# An antibody Fv against a Sphingobacterium HPt domain

A phosphate-carrying histidine gives histidine phosphotransfer (HPt) domains their name. Our target is an HPt domain-containing protein from Sphingobacterium, and our binder is an antibody Fv.

Target: MSKYLYIQPDLIKNNMFGDDQMIKTFIGMYLTHCQTDFNNLSQAVEQQDLAEISSKAHHMKPTMAYIGAKELHVQFQVLETAARRGTDLALILPLFHDLKKQFNHVMMELDHFYSSLS

Starting design: VH: QVQLVQSGAEVRKPGASVKVSCKASGDTSSNYIISWVRQAPGQGLEWMGSILPSHGTAAYAQKFQGRVTITADESTSTAYMELSSLRSEDTAIYYCARREVFYIEIDSWGKGTLVTVSS VL: DIQMTQSPSTLSASIGDRVTITCRASEGIYDLLAWYQQKPGKAPKLLIYKAGGLESGAPSRFSGSGSGTDFTLTISSLQPDDFATYYCQQGLSLRLTFGGGTKLEIK

A model of the two together, with the target as the first chain:
Amino acid sequence: MSKYLYIQPDLIKNNMFGDDQMIKTFIGMYLTHCQTDFNNLSQAVEQQDLAEISSKAHHMKPTMAYIGAKELHVQFQVLETAARRGTDLALILPLFHDLKKQFNHVMMELDHFYSSLS
Amino acid sequence: QVQLVQSGAEVRKPGASVKVSCKASGDTSSNYIISWVRQAPGQGLEWMGSILPSHGTAAYAQKFQGRVTITADESTSTAYMELSSLRSEDTAIYYCARREVFYIEIDSWGKGTLVTVSS
Amino acid sequence: DIQMTQSPSTLSASIGDRVTITCRASEGIYDLLAWYQQKPGKAPKLLIYKAGGLESGAPSRFSGSGSGTDFTLTISSLQPDDFATYYCQQGLSLRLTFGGGTKLEIK
Repeated sequence: MSKYLYIQPDLIKNNMFGDDQMIKTFIGMYLTHCQTDFNNLSQAVEQQDLAEISSKAHHMKPTMAYIGAKELHVQFQVLETAARRGTDLALILPLFHDLKKQFNHVMMELDHFYSSLS
Repeated sequence: QVQLVQSGAEVRKPGASVKVSCKASGDTSSNYIISWVRQAPGQGLEWMGSILPSHGTAAYAQKFQGRVTITADESTSTAYMELSSLRSEDTAIYYCARREVFYIEIDSWGKGTLVTVSS
Repeated sequence: DIQMTQSPSTLSASIGDRVTITCRASEGIYDLLAWYQQKPGKAPKLLIYKAGGLESGAPSRFSGSGSGTDFTLTISSLQPDDFATYYCQQGLSLRLTFGGGTKLEIK
């Protein structure tokens, strides 16, 4: 019934414990945490720091798994691997731009789901 | 570095209740989960339930639903686990364990509290 | 809940051996698996996070691998300090589940 394209509400409910208010609390924490972590990744990309790009992309993956954002989890893995291998920034930037677009869509869906739990 | 300090060993008779405490010291971020895991002699690790102290709501393993109550006092950074209607099979070491909400691994374990149930 | 099946339950090995312990999840958990080492009378201790990440201070002879449902813990050359019980734990669900444990004994 859900029309979410990127997140999986049933997975979120199964992976998090408690009632809807507890799940809403977890999602609220994830919304803030994910945005902060993504801003840190963006800064690493802006500074062209491959080691930090790899580290920050790695850090994003567990939250994507918790919310069922499978495609975005793969994109963070691809970015992490590319940065760890020293891939040319000219190739990293398109990967990051595509990832950022999907990240923004995922965050919009997660915010909508958060609001639906009231 | 977070340390989890648990209350001391307990001896109880069948049918009684026991309440074990777990005090966190050091980094006390509000984004952590306290879990209670027990281990009977010679047995594996068994999750009993967890609490998010900043919210105060707990969840329980189905096996313990109705017998276990997990609470937290955020002002003292202390979590509690109370197990009622004790049986000899409840004789075990009871661990508290801490995990950040955003990470998968338990990063701190208490040293355990031995609870012995005997007549 | 996600069930974790660990094998073998007991493993006898000699110092210097390469040993492998396996853990299987009842559903896909990505790489969200941790391994713990427990010695008698002690609390468990984190050894491996996210399937293959070695915890700070853990010996480099320990390695983990796997994703999805099938995971392994490998000790490349067994040392006296490694005789212990090992547990896997899935990290996808906040409703924690552990493998049944593998007791590693001296042969």

Every structure and outcome here is computed, and no affinity is measured. Numbering is sequential along each chain. Binder residues are marked VH or VL, and unmarked residues belong to the target. Each mutant is compared with the working design, the best so far.

## Hydrophobic contacts from both chains

VH Phe102, in CDR-H3, rests against Met29, Tyr30 and His33. After VH Phe102Gly, how well is the Fv predicted to bind?

Result: Probably far less well. No reliable pose emerges, but removing the ring plausibly leaves all three partners uncovered.

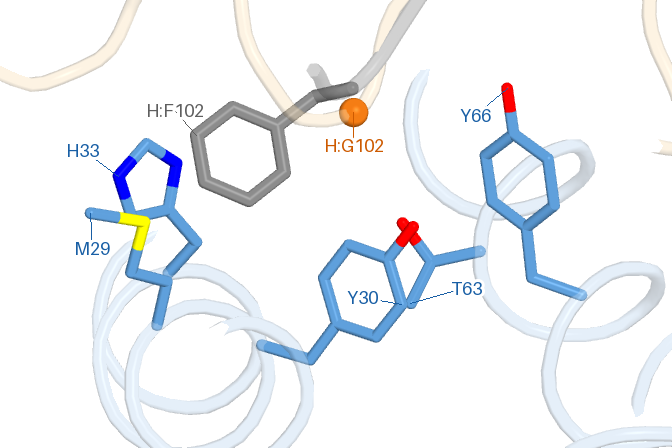
VH Phe102Gly near target Met29, Tyr30 and His33, with the old side chain gray, the new residue orange and the target blue. Each close-up shows one of several predicted models, with close polar atoms joined by dashes; the discussion ignores those that don't recur across predictions.

VH Leu52, in CDR-H2, touches Met22, Phe26 and Met29. What affinity change is expected for VH Leu52Thr?

Result: A decrease. Threonine keeps only Met22, although VL Arg95 gains Phe17. This greasy patch seems to need a longer, nonpolar side chain.

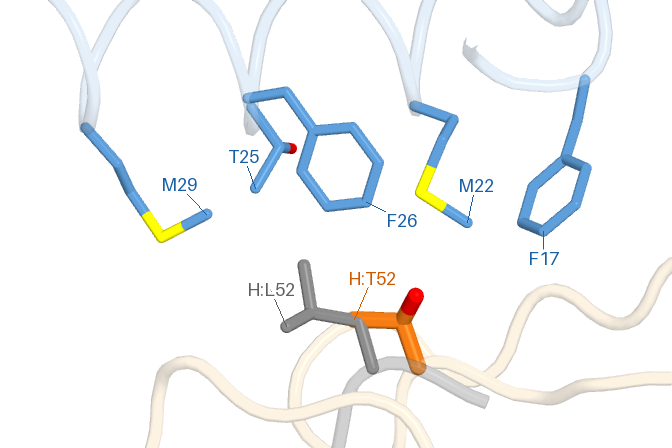
VH Leu52Thr with target Met22, Phe26 and Met29.

VL Leu92, in CDR-L3, meets Asn15, Ala65 and Tyr66. Does VL Leu92Val weaken or strengthen predicted binding?

Result: It weakens it greatly. The pose becomes too uncertain to interpret. Valine, shorter and branched near the backbone, may be unable to bridge these partners.

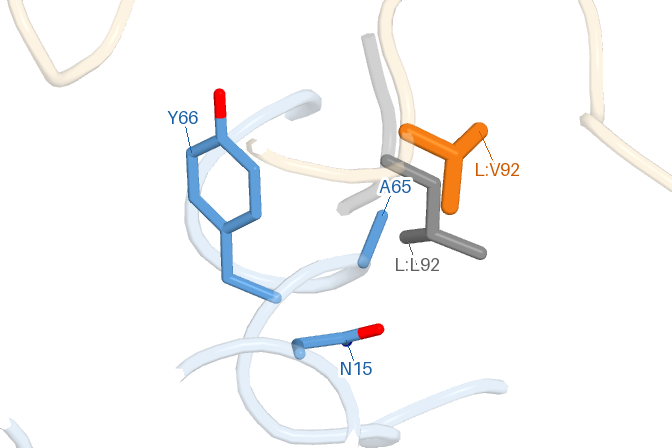
VL Leu92Val with target Asn15, Ala65 and Tyr66.

VL Tyr30, in CDR-L1, lies on Ala65 and His73. Can you say whether the modelled Fv attaches better after VL Tyr30Pro?

Result: No, it attaches less well. Proline only grazes both residues. VL Leu32 picks up Ala65, while VH Ser50 loses Phe17. Proline's compact ring probably cannot cover what an aromatic ring does.

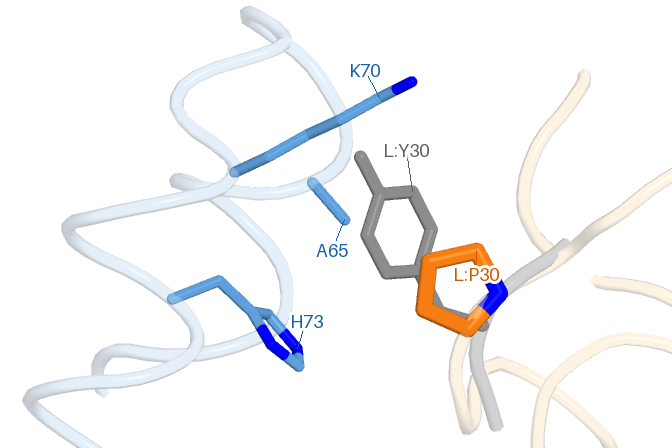
VL Tyr30Pro with target Ala65, Lys70 and His73.

## The VH loops and the target's methionines

VH Thr57, in CDR-H2, touches Met22. With VH Thr57Met, would the predicted hold be firmer?

Result: No, about as firm. Methionine reaches Gln21, Met22 and Thr25, but VH Leu52 and VH His55 lose Met22, so gains and losses may cancel.

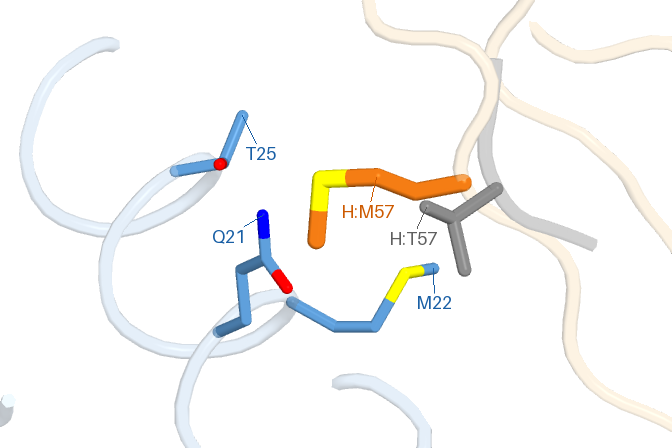
VH Thr57Met with target Gln21, Met22 and Thr25.

Return to VH Phe102, against Met29, Tyr30 and His33. How well should the VH Phe102Leu mutant bind?

Result: Far less well, by prediction, and without a dependable pose. Leucine and glycine both fall short, suggesting that a flat ring matters more than greasiness alone.

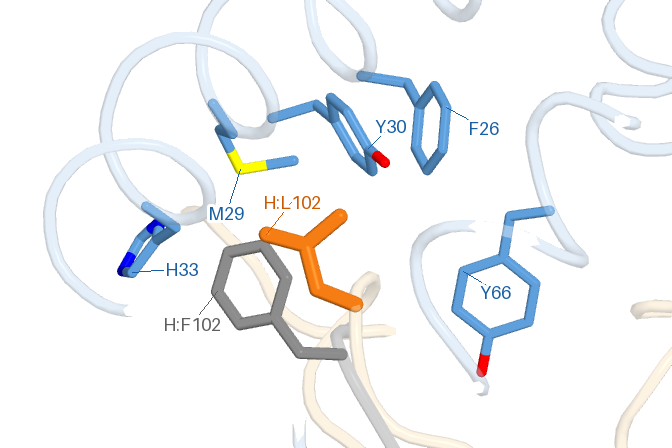
VH Phe102Leu with target Met29, Tyr30 and His33.

VH Ala59, in CDR-H2, sits against Phe17. How is affinity expected to change with VH Ala59Tyr?

Result: It falls. Tyrosine touches Met22 instead, VH Ser50 and VL Leu94 lose Phe17, and VH Leu52 loses Met22. The large ring probably crowds the space around Phe17.

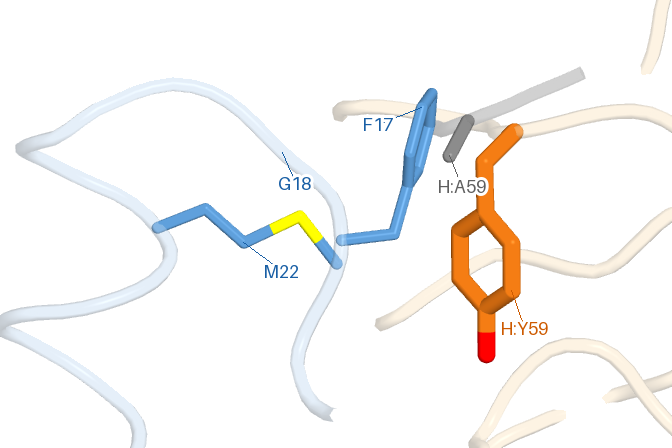
VH Ala59Tyr with target Phe17, Gly18 and Met22.

VH Val101, in CDR-H3, nestles among Phe26, Met29 and Tyr30. Does VH Val101Ile strengthen or weaken computed binding?

Result: It weakens it. Isoleucine keeps only Phe26. VH Phe102 gains Phe26 and VH Thr57 gains Asp19, but VH Ile33 and VH Leu52 lose Phe26, and VL Lys50 loses its hydrogen bond to His58. One extra carbon apparently shifts a snug fit.

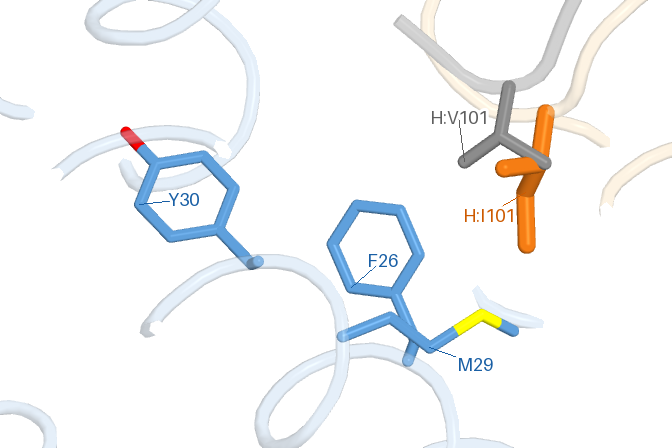
VH Val101Ile with target Phe26, Met29 and Tyr30.

## From His58 across to CDR-H2

VL Lys50, in CDR-L2, lies against His58 and hydrogen-bonds to it. Is attachment predicted to improve after VL Lys50Arg?

Result: Yes, greatly, and this mutant becomes the working design. Arginine hydrogen-bonds to both the side chain and backbone of His58 and touches Pro62, while VL Ser93 gains Asn15. Its broad guanidinium group offers several hydrogen-bond donors, which probably outweighs the like charge of nearby Lys61.

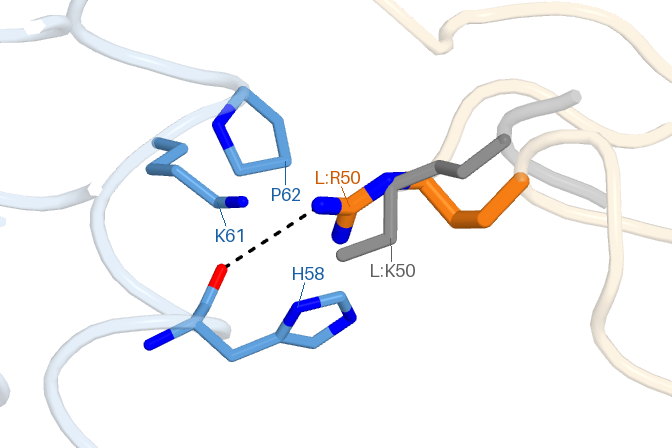
VL Lys50Arg with target His58, Lys61 and Pro62.

VH Ile51, in CDR-H2, only brushes Phe17. Would VH Ile51Tyr give a firmer modelled grip?

Result: No, about the same. Tyrosine finds no lasting partner, and VH Thr57 loses Met22. This side chain probably contributes little to the interface.

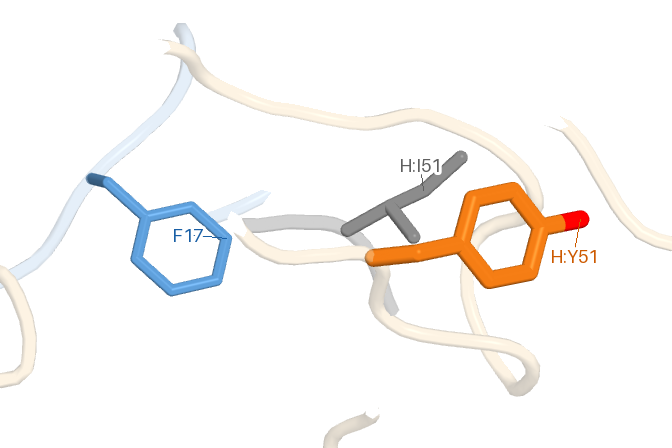
VH Ile51Tyr with target Phe17.

VH Thr57 has had Met22 as its partner, and VH Ile104, in CDR-H3, leans on Tyr66. After VH Thr57Leu/Ile104Pro, how well is the Fv predicted to bind?

Result: Probably better, and both replacements are kept. Leucine covers Gln21, Met22 and Thr25, while proline only skims Pro62 and Tyr66. VH Asn31 gains Met29, VH Trp47 gains Phe17 and VH Tyr103 gains Pro62. VH Leu52 and VH His55 lose Met22, and the latter also loses Gln21.

Proline might stiffen the loop, and leucine might fit well, though methionine reaches the same partners without benefit. Neither replacement is tested alone, so neither can take the credit.

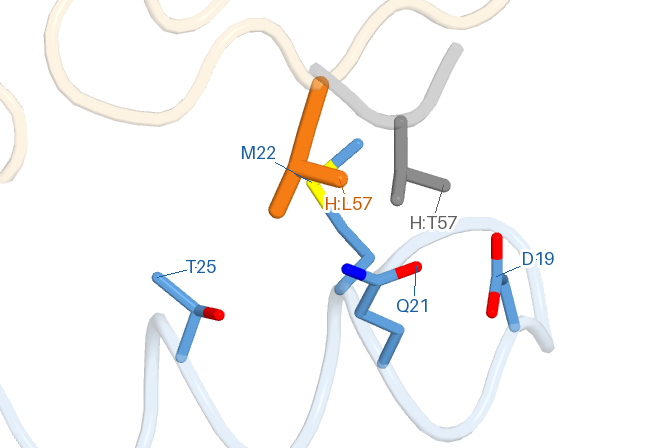
VH Thr57Leu with target Gln21, Met22 and Thr25.

## Around the target's aromatic residues

VL Tyr30 now touches Ala65, Lys70 and His73. What affinity change is expected for VL Tyr30Phe?

Result: None to speak of, so tyrosine stays. Phenylalanine keeps all three contacts. Together with the proline mutant, this suggests that the ring matters and the hydroxyl is dispensable.

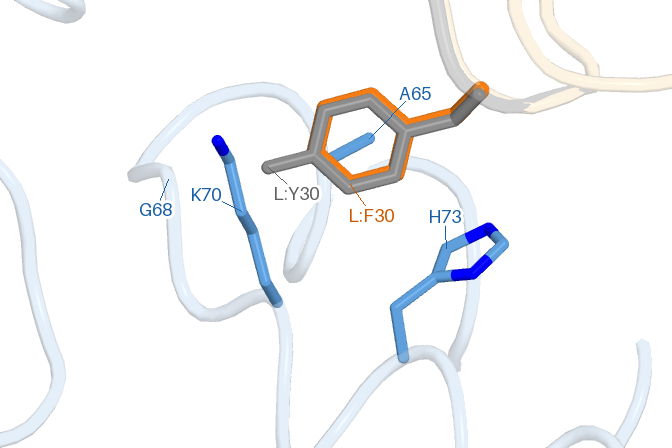
VL Tyr30Phe with target Ala65, Lys70 and His73.

VH Phe102 still faces Met29, Tyr30 and His33. Does VH Phe102His weaken or strengthen predicted binding?

Result: Neither; it is steady, and phenylalanine stays. Histidine retains the same partners. Although the working design has changed since the glycine and leucine mutants, all three fit a preference for a flat aromatic ring, even a polar one.

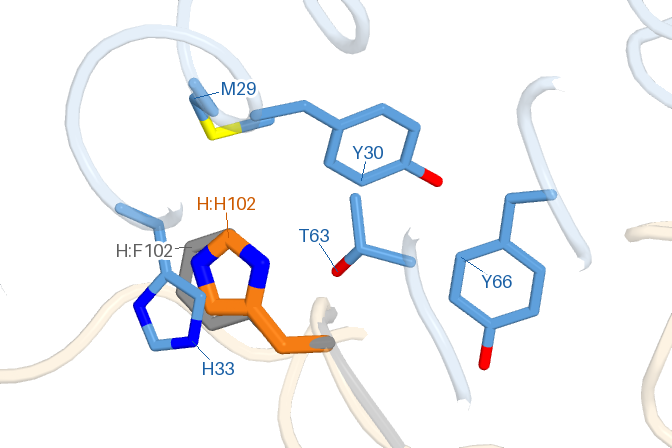
VH Phe102His with target Met29, Tyr30 and His33.

VH Ser50, in CDR-H2, starts out touching Phe17 but by now has no stable partner. Does the modelled Fv attach better after VH Ser50Phe?

Result: Yes, it attaches better, and the replacement is kept. The ring meets Phe17, Met22 and Phe26, probably filling a hydrophobic hollow that serine leaves empty. VL Leu94 also gains Met22, and VL Ser93 hydrogen-bonds to the Asn15 backbone.

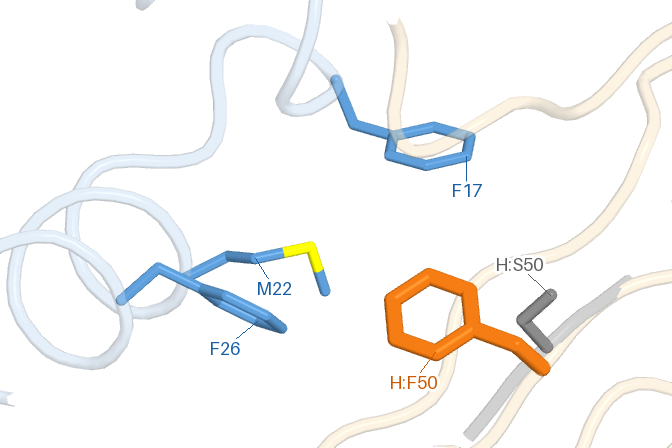
VH Ser50Phe with target Phe17, Met22 and Phe26.

## What this target wants

The best design combines VH Ser50Phe/Thr57Leu/Ile104Pro with VL Lys50Arg. Its interface is modelled confidently, and it is predicted to bind far better than the start.

Final design: VH: QVQLVQSGAEVRKPGASVKVSCKASGDTSSNYIISWVRQAPGQGLEWMGFILPSHGLAAYAQKFQGRVTITADESTSTAYMELSSLRSEDTAIYYCARREVFYPEIDSWGKGTLVTVSS VL: DIQMTQSPSTLSASIGDRVTITCRASEGIYDLLAWYQQKPGKAPKLLIYRAGGLESGAPSRFSGSGSGTDFTLTISSLQPDDFATYYCQQGLSLRLTFGGGTKLEIK

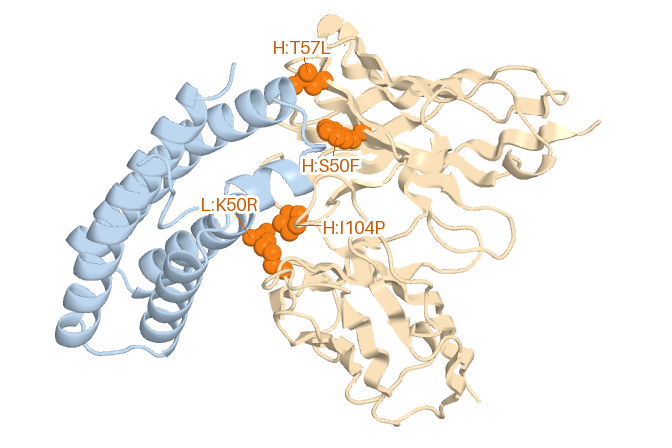
The final complex, with the target pale blue, the binder pale orange and the changed side chains as orange spheres.

The predictions favor nonpolar cover over Phe17, Met22, Phe26 and Met29, supplied by VH Phe50, VH Leu52, VH Val101 and VL Leu94. They favor aromatic rings at VH 102, against Met29, Tyr30 and His33, and at VL 30, against Ala65, Lys70 and His73. Leucine suits VL 92, over Ala65 and Tyr66. VH Leu57 and VH Pro104 are supported only as a pair.

Among polar contacts, they favor arginine at VL 50, hydrogen-bonding to His58. The final model also has a salt bridge from VL Asp31 to Lys61 and backbone hydrogen bonds from CDR-L3 to Asn15.

They argue against losing either aromatic ring, shortening VH Leu52 or VL Leu92, and enlarging VH Ala59 or VH Val101. Added bulk appears useful where a hollow awaits it, and costly where the fit is already close.